The starting design was a 66-residue minibinder, with four helices and a short strand, modelled against a Tir chaperone protein (CesT) family protein from Succinivibrio.

Target sequence: MSIQQCRLIFAETLRTLQVEDADLGDDGMCQLRLKYDWMPALNFCYVESKDSLLVFAQAGFIDSDDETEVYKDLMHRQFLFDKSRGVTFSLAGDNNALTVQMILDVGSLTVALLADVLQDFVEEVRFAVFRINDIDEDDFSSNFGTTYTNSIIVG

Starting binder sequence: SETVEEYLARNPGRLLDYLDATPTRTGEGDDPDAEFFRFAKFAMALLEAGSDATSEEAYREFKRQQ

Co-folded model of the target and the binder:
């Protein structure tokens, strides 16, 4: 009954996002591949005992010289959900897979709410992917067309 | 597919730019995303059964059962 409500909300939400034929199924599980090869798949799992929809993705692995700084950045980002808006970061398994995750109460879930929080979720996945790969998107987005680009300064 | 640099050059995307997705119903396959999905399901089942296993212990058991 609640899984059927979750399945209906899920399918309609994805349809509004132009993903046709998405369905959690009878087992309450679905994986969506994203348009961008550098983004992980999005995973959805209905959790019967909690009447909840779990959303999660594997952002990758932290193997940089400044591993501790990466962990601190992730922990600071979660403070009071100020930047993450209910999305959390965790390590999974022996290989410490960086996991981006959130959980949603199906009893209060709507198509509009799910669409809205999925936008936040994908942005947090992108942040995690860029952070573990040391990509500063602010340098790209804020500096395009500004002074002293590398293309002007030939060394 | 679009690289990170191509994405950033055309402007920070909206959420909808990411969700041109091809749905799949299970974690079938050998790719890392498929294995991760199956592992997460296994770990959730342990948690609901009252296990106190860490994700590391759960992962070892998941791989042992493969």
């Amino acid at each position: 009954m609640s899984i059927q409500q979750c399945r209906l909300i899920f399918a309609e939400t994805l349809r509004t996002l132009q993903v046709e034929d998405a369905d959690l199924g009878d087992d309450g599980m679905c994986q969506l591949r994203l348009k961008y090869d550098w983004m992980p798949a999005l995973n959805f799992c209905y959790v019967e005992s909690k009447d909840s929809l779990l959303v999660f993705a594997q952002a990758g692995f932290i193997d940089s010289d400044d591993e501790t700084e990466v962990y601190k950045d992730l922990m600071h980002r979660q403070f009071l959900f100020d930047k993450s808006r209910g999305v959390t970061f965790s390590l999974a398994g022996d290989n410490n897979a960086l996991t981006v995750q959130m959980i949603l109460d199906v009893g209060s879930l709507t198509v509009a709410l799910l669409a809205d929080v999925l936008q936040d979720f994908v942005e947090e996945v992108r942040f995690a992917v860029f952070r573990i790969n040391d990509i500063d998107e602010d340098d790209f987005s804020s500096n395009f067309g500004t002074t002293y680009t590398n293309s002007i300064i030939v060394g | 597919s679009e690289t990170v640099e191509e994405y950033l050059a055309r402007n920070p995307g909206r959420l909808l730019d990411y969700l041109d997705a091809t749905p799949t119903r299970t974690g079938e396959g050998d790719d890392p995303d498929a294995e991760f999905f199956r592992f997460a399901k296994f770990a959730m089942a342990l948690l609901e059964a009252g296990s106190d296993a860490t994700s590391e212990e759960a992962y070892r058991e998941f791989k042992r059962q493969q």

The binder's first two helices lay against a largely hydrophobic surface that included target L17, Y36, W38 and V122. Binder T22 and T24 paired through their backbones with the target strand at R33 and Q31. The third helix laid binder F36, F37 and A40 across the target's sheet around F56, and the fourth reached the target loop at G93 and D94.

All structures here were computed, and every change in binding reflects how a structure prediction model rated the interface, not a measurement. Substitutions were always in the binder, and each mutant was compared with the parent sequence, the best design up to that point.

The first mutant, E2->W/E48->R, gave a predicted gain and became the parent sequence. The binder shifted on the target. Near the N terminus, the glutamate had touched target Y36 and W38, whereas the tryptophan lay against target A112. In the third helix, a hydrogen bond to target S49 gave way to one from the long arginine to the backbone of target Y46. With both substitutions and the pose changing together, neither could be given the credit.

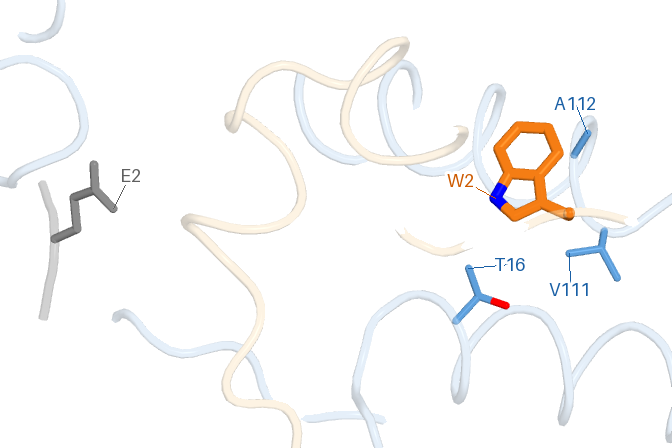
E2->W near target T16, V111 and A112, with the old binder laid onto the new pose and, as in all close-ups, the old side chain gray, the new one orange and target residues blue. The close-ups each come from a single predicted structure, whose polar contacts are dashed; the description keeps to bonds found in a majority of the models.

A21->F/F39->S brought a large predicted loss. Binder A21, just before the strand, had touched target V19, and binder F39 had rested on target G93. The model could not place this mutant reliably, so crowding by the new ring and loss of the old one remained only possible explanations.

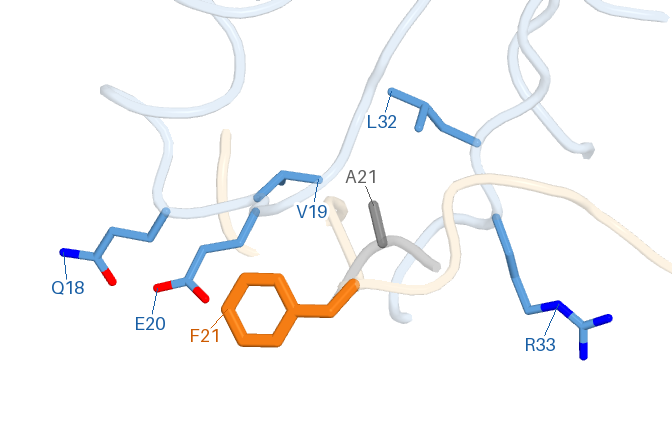
A21->F beside target V19, L32 and R33.

Predicted affinity was lower for W2->Y/A40->V/E56->Q. All three positions kept their target partners: A112, F56, and the G93 and D94 pair, respectively. Elsewhere, binder D31 lost its salt bridge to target R33, and binder R48 its backbone hydrogen bond. The branched valine may have nudged the third helix, but its effect was not isolated.

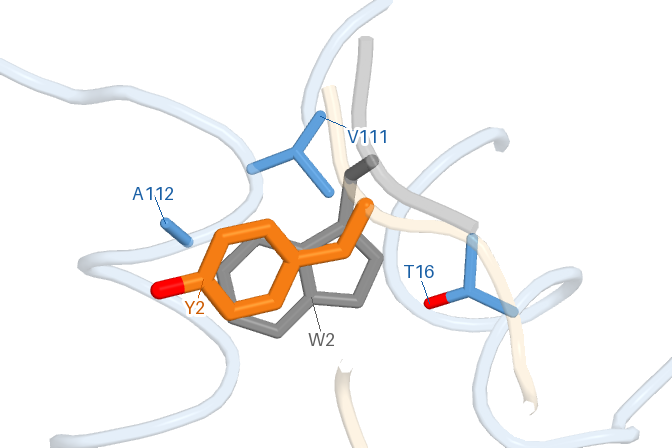
W2->Y near target T16, V111 and A112.

A21->W/Y59->N scored below the parent sequence. The tryptophan reached beyond target V19 to L32, L34 and L42. In the fourth helix, the asparagine replaced the tyrosine's packing against target D94 with a hydrogen bond. Binder W2 and P23 lost contacts, however, so added hydrophobic contact at one site did not ensure a better interface overall.

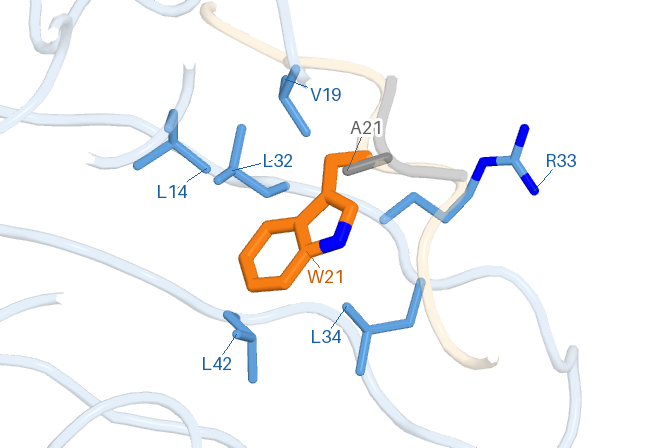
A21->W among target V19, L32, L34 and L42.

For K41->Q/Y59->L, the result was a predicted loss. The neutral glutamine still touched target M29 but could not keep the lysine's salt bridge to target D27. The leucine reached only target G93, where the tyrosine had also covered D94. Either missing interaction could have mattered.

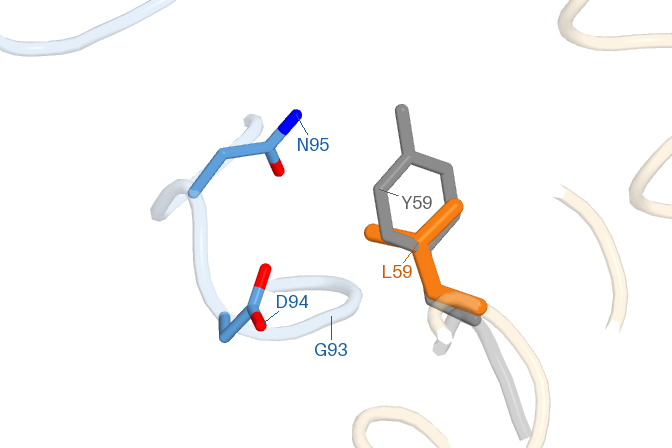
Y59->L beside target G93, D94 and N95.

V4->A left predicted affinity about the same, and the parent sequence stayed. In the shifted pose, this first-helix valine had only grazed target T16 and Q18. The alanine settled against T16, suggesting that the larger side chain had contributed little.

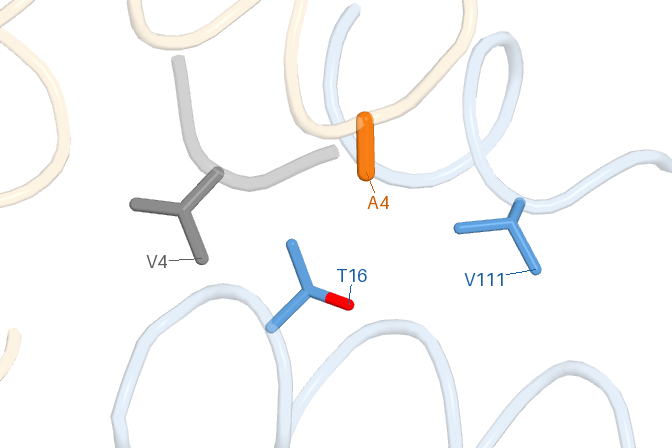
V4->A near target T16 and V111, with the old binder laid onto the new pose.

Predicted affinity fell steeply with D31->P/K41->L, and no dependable binding arrangement emerged. The substitutions removed the charges behind two salt bridges, binder D31 to target R33 and binder K41 to target D27. Proline also restricts the backbone, which may have disturbed the loop leading into the third helix.

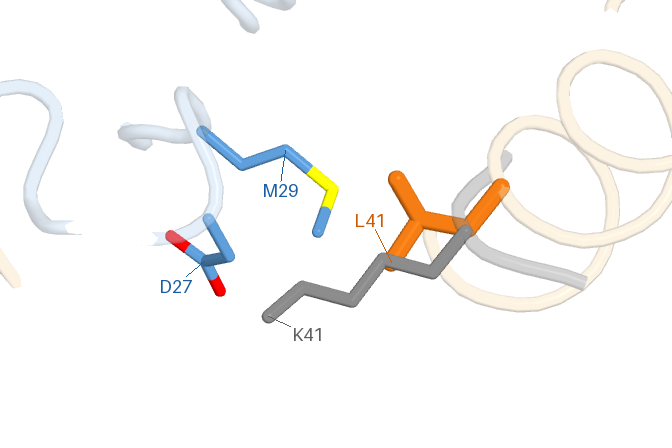
K41->L beside target D27 and M29.

T24->L/D33->E/E56->M scored far below the parent sequence, with its position on the target uncertain. Binder T24 had paired with target Q31 and hydrogen-bonded to target R33. Binder D33 had fitted against target P40 and A41, bonding to the A41 backbone, while binder E56 lay on the G93 loop. Leucine lacks threonine's hydroxyl, and glutamate carries its charge farther out than aspartate, so either could have upset closely spaced polar contacts.

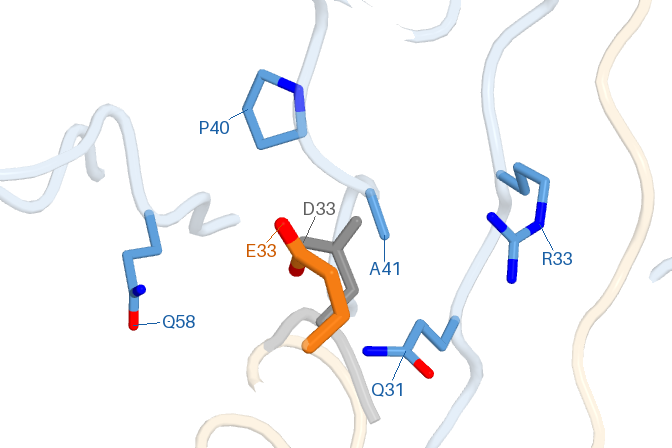
D33->E near target Q31, R33, P40 and A41.

With Y7->W, predicted affinity was essentially unchanged, and the substitution was not kept. The first-helix ring moved from target L17 and A115 to A115 and D116. Binder D33 gained a salt bridge to target R33, but binder T22 lost its backbone pairing with that residue, so the changes may have offset each other.

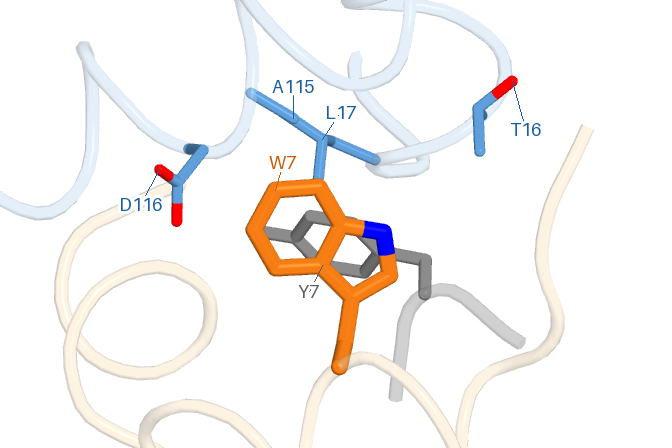
Y7->W near target L17, A115 and D116.

A large predicted loss followed D33->W/E56->H. The model gave no trustworthy complex from which to read new contacts. Tryptophan could not reproduce the compact, polar fit of the aspartate at target P40 and A41. That suggested a need for a short side chain at the start of the third helix, although both mutants at this position also changed binder E56.

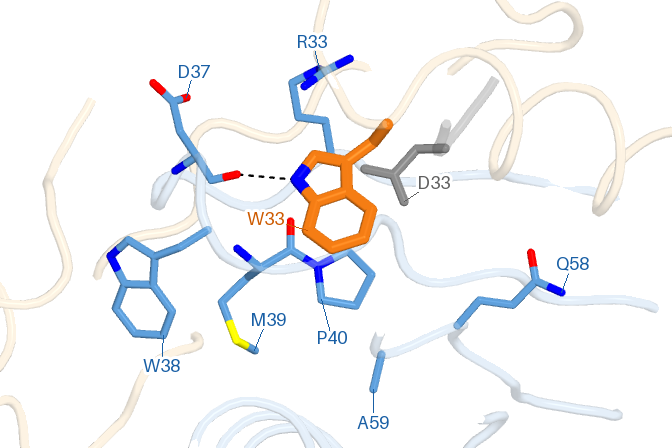
D33->W near target R33, P40 and Q58.

Predicted affinity was much lower for R10->K/R48->Y/E56->D, and the binder moved. Binder position 10 went from brushing target A112 to having no stable partner. The tyrosine lay against target V47 and K50 in place of the arginine's bond to the Y46 backbone. The shorter aspartate touched target D94 but no longer G93. Binder W2, Y7 and L15 also lost contacts, so the disruption extended well beyond the substituted sites.

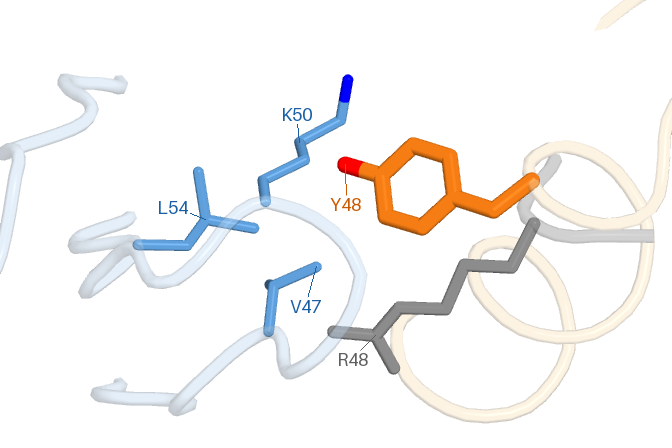
R48->Y near target V47, K50 and L54, with the old binder laid onto the new pose.

F39->Y scored level with the parent sequence and was not carried forward. The ring still rested on target G93, and its new hydroxyl bonded to that residue's backbone. An exposed hydrogen bond often adds little, because it replaces one with water.

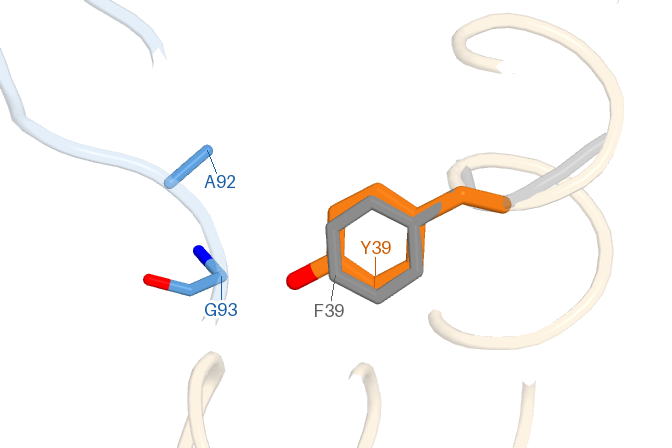
F39->Y beside target A92 and G93.

A40->S produced a predicted gain and was adopted into the parent sequence. Like the alanine, the serine sat against target F56, adding a hydroxyl with little extra bulk. Binder R25 gained contacts with target G25 and C30, while binder W2 and F39 lost theirs with target A112 and G93. The gain belonged to this one substitution, but the local contacts did not explain it.

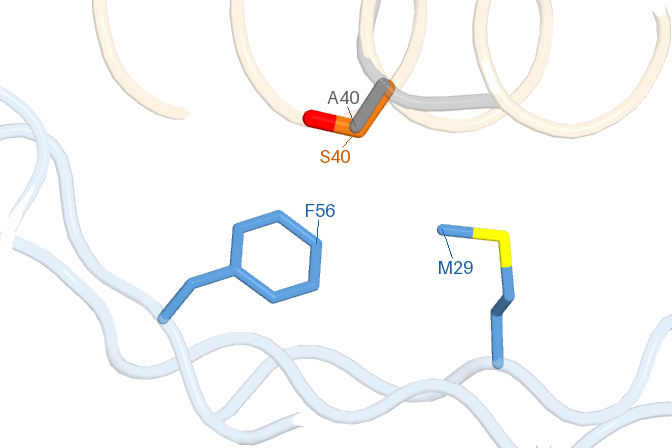
A40->S beside target M29 and F56.

Predicted affinity was higher with S1->Q/P12->K/R25->N, and all three passed into the parent sequence. Neither the glutamine nor the lysine held a lasting target contact. Just after the binder's strand, the asparagine kept the arginine's hydrogen bond to the backbone of target D23 and added one to that of M29, though it no longer touched C30. A short amide bridging two backbone sites was a plausible cause, but it was not tested alone.

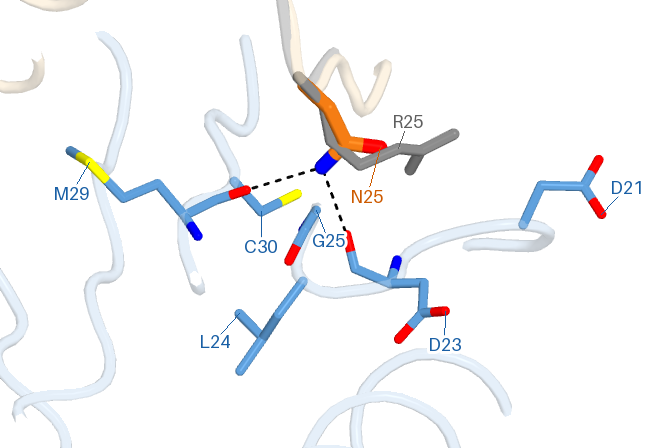
R25->N among target D23, G25, M29 and C30.

L15->M made no appreciable difference to predicted affinity and was set aside. The second-helix leucine had nestled among target L17, L118, Q119 and V122, whereas the methionine only skimmed Q119. New contacts from binder V4, Y7 and Y18 may have compensated.

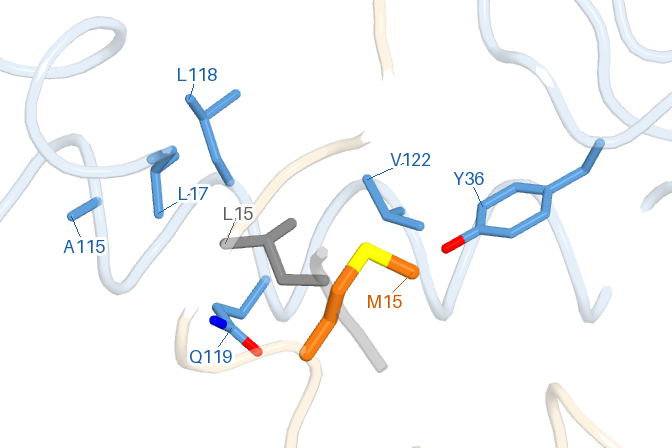
L15->M near target L17, L118, Q119 and V122.

D17->R/D20->N scored about the same as the parent sequence, which was retained. Binder position 17 stayed marginal, exchanging faint contacts with target K35 and Y36 for faint ones with T16 and L17. The asparagine stayed against target K35 and added a backbone-to-backbone hydrogen bond. Neither acidic side chain seemed essential.

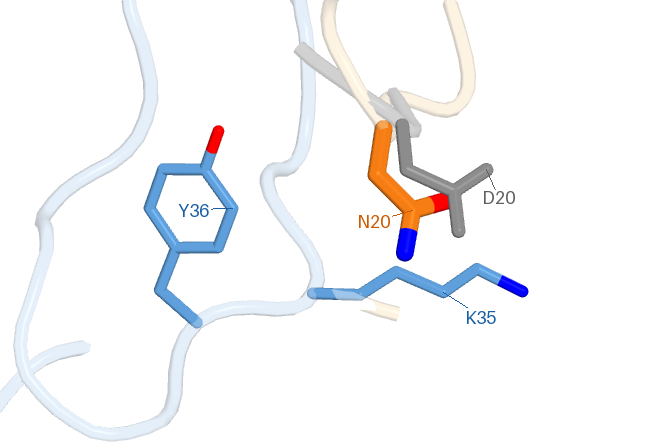
D20->N beside target K35 and Y36.

Y7->W/P23->F led to a predicted loss. In this parent sequence the tyrosine hydrogen-bonded to target D116, and the tryptophan found no consistent partner. In the strand, the proline had fitted against target V19 and A22, while the phenylalanine met D21, A22 and C30. The earlier tolerance of Y7->W cast suspicion on losing the rigid proline, although the background had since changed.

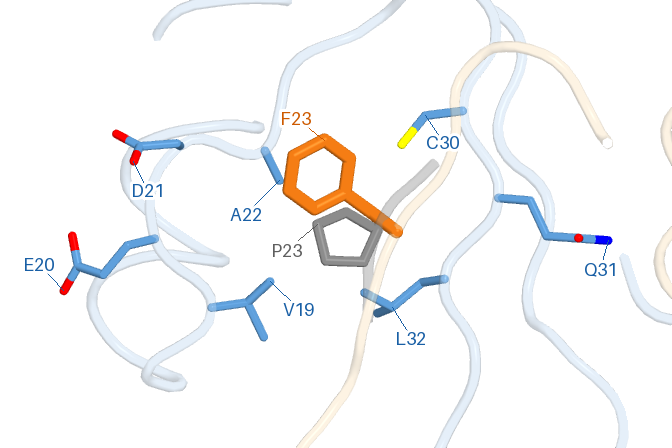
P23->F near target V19, D21, A22 and C30.

Predicted affinity held steady with R48->K/E56->R, and neither was kept. The lysine lost the arginine's hydrogen bonds to the backbone of target D27 and Y46. At binder position 56, the charge reversal preserved the packing and added a salt bridge to target D94. One effect may have cancelled the other.

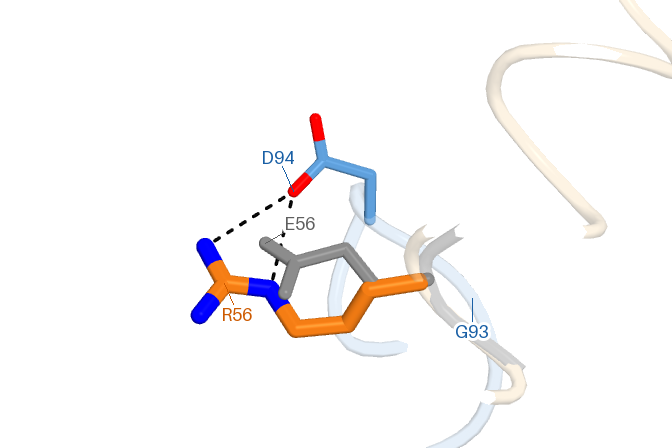
E56->R beside target G93 and D94.

R10->W/R14->L/D31->T scored below the parent sequence. The tryptophan found target F144, where the arginine had lacked a regular partner. However, the leucine gave up the second helix's salt bridge to target E123, and the threonine gave up the one to target R33. The new aromatic contact apparently did not make up for these ion pairs.

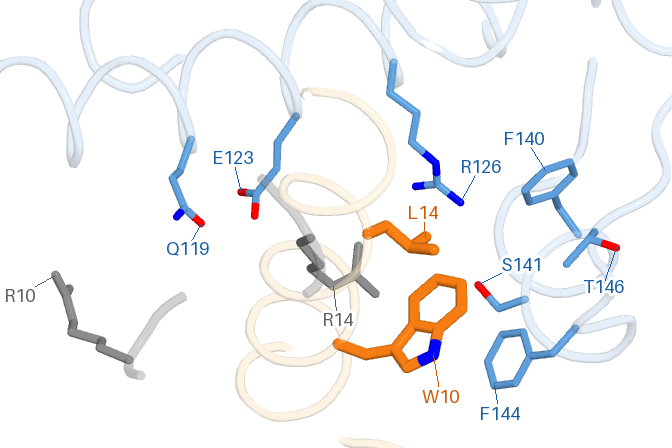
R10->W and R14->L near target E123, R126 and F144.

The best design overall carried S1->Q/E2->W/P12->K/R25->N/A40->S/E48->R. Its predicted affinity was much higher than that of the starting design, and its interface was modelled with confidence.

Final binder sequence: QWTVEEYLARNKGRLLDYLDATPTNTGEGDDPDAEFFRFSKFAMALLRAGSDATSEEAYREFKRQQ

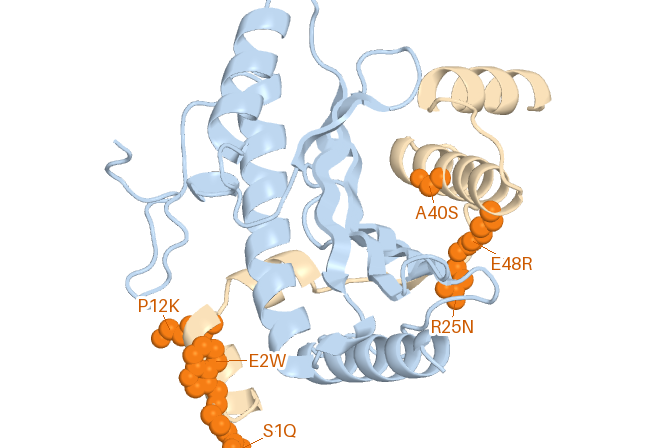
The whole final complex, with the target pale blue, the binder pale orange and side chains that differ from the start as orange spheres.

Taken together, the predictions favored a binder that paired its strand, at T22 and T24, with target R33 and Q31, and had hydrophobic side chains on either side. Binder L15, L16, Y18 and L19 covered the surface around target L17, Y36 and V122, while binder F36 and F37 covered the sheet around target F56 and M29. These aromatics were never varied, so their importance was inferred from structure alone. Near the strand, the model preferred to keep the compact A21 and P23. Facing target F56, it favored a small serine at binder position 40, the only gain traced to a single substitution.

Around this core, the favored design matched charges, with binder R14, D31, K41 and R60 meeting target E123, R33, D27 and D94, respectively. Binder N25, D33 and R48 supplied hydrogen bonds to the target backbone, and binder Y59 laid a ring over target G93 and D94. Although the evidence came from combined substitutions, the predictions argued against bulky residues at binder positions 21 and 23, a longer side chain at 33, smaller replacements for Y59, and uncharged residues at 14, 31 and 41.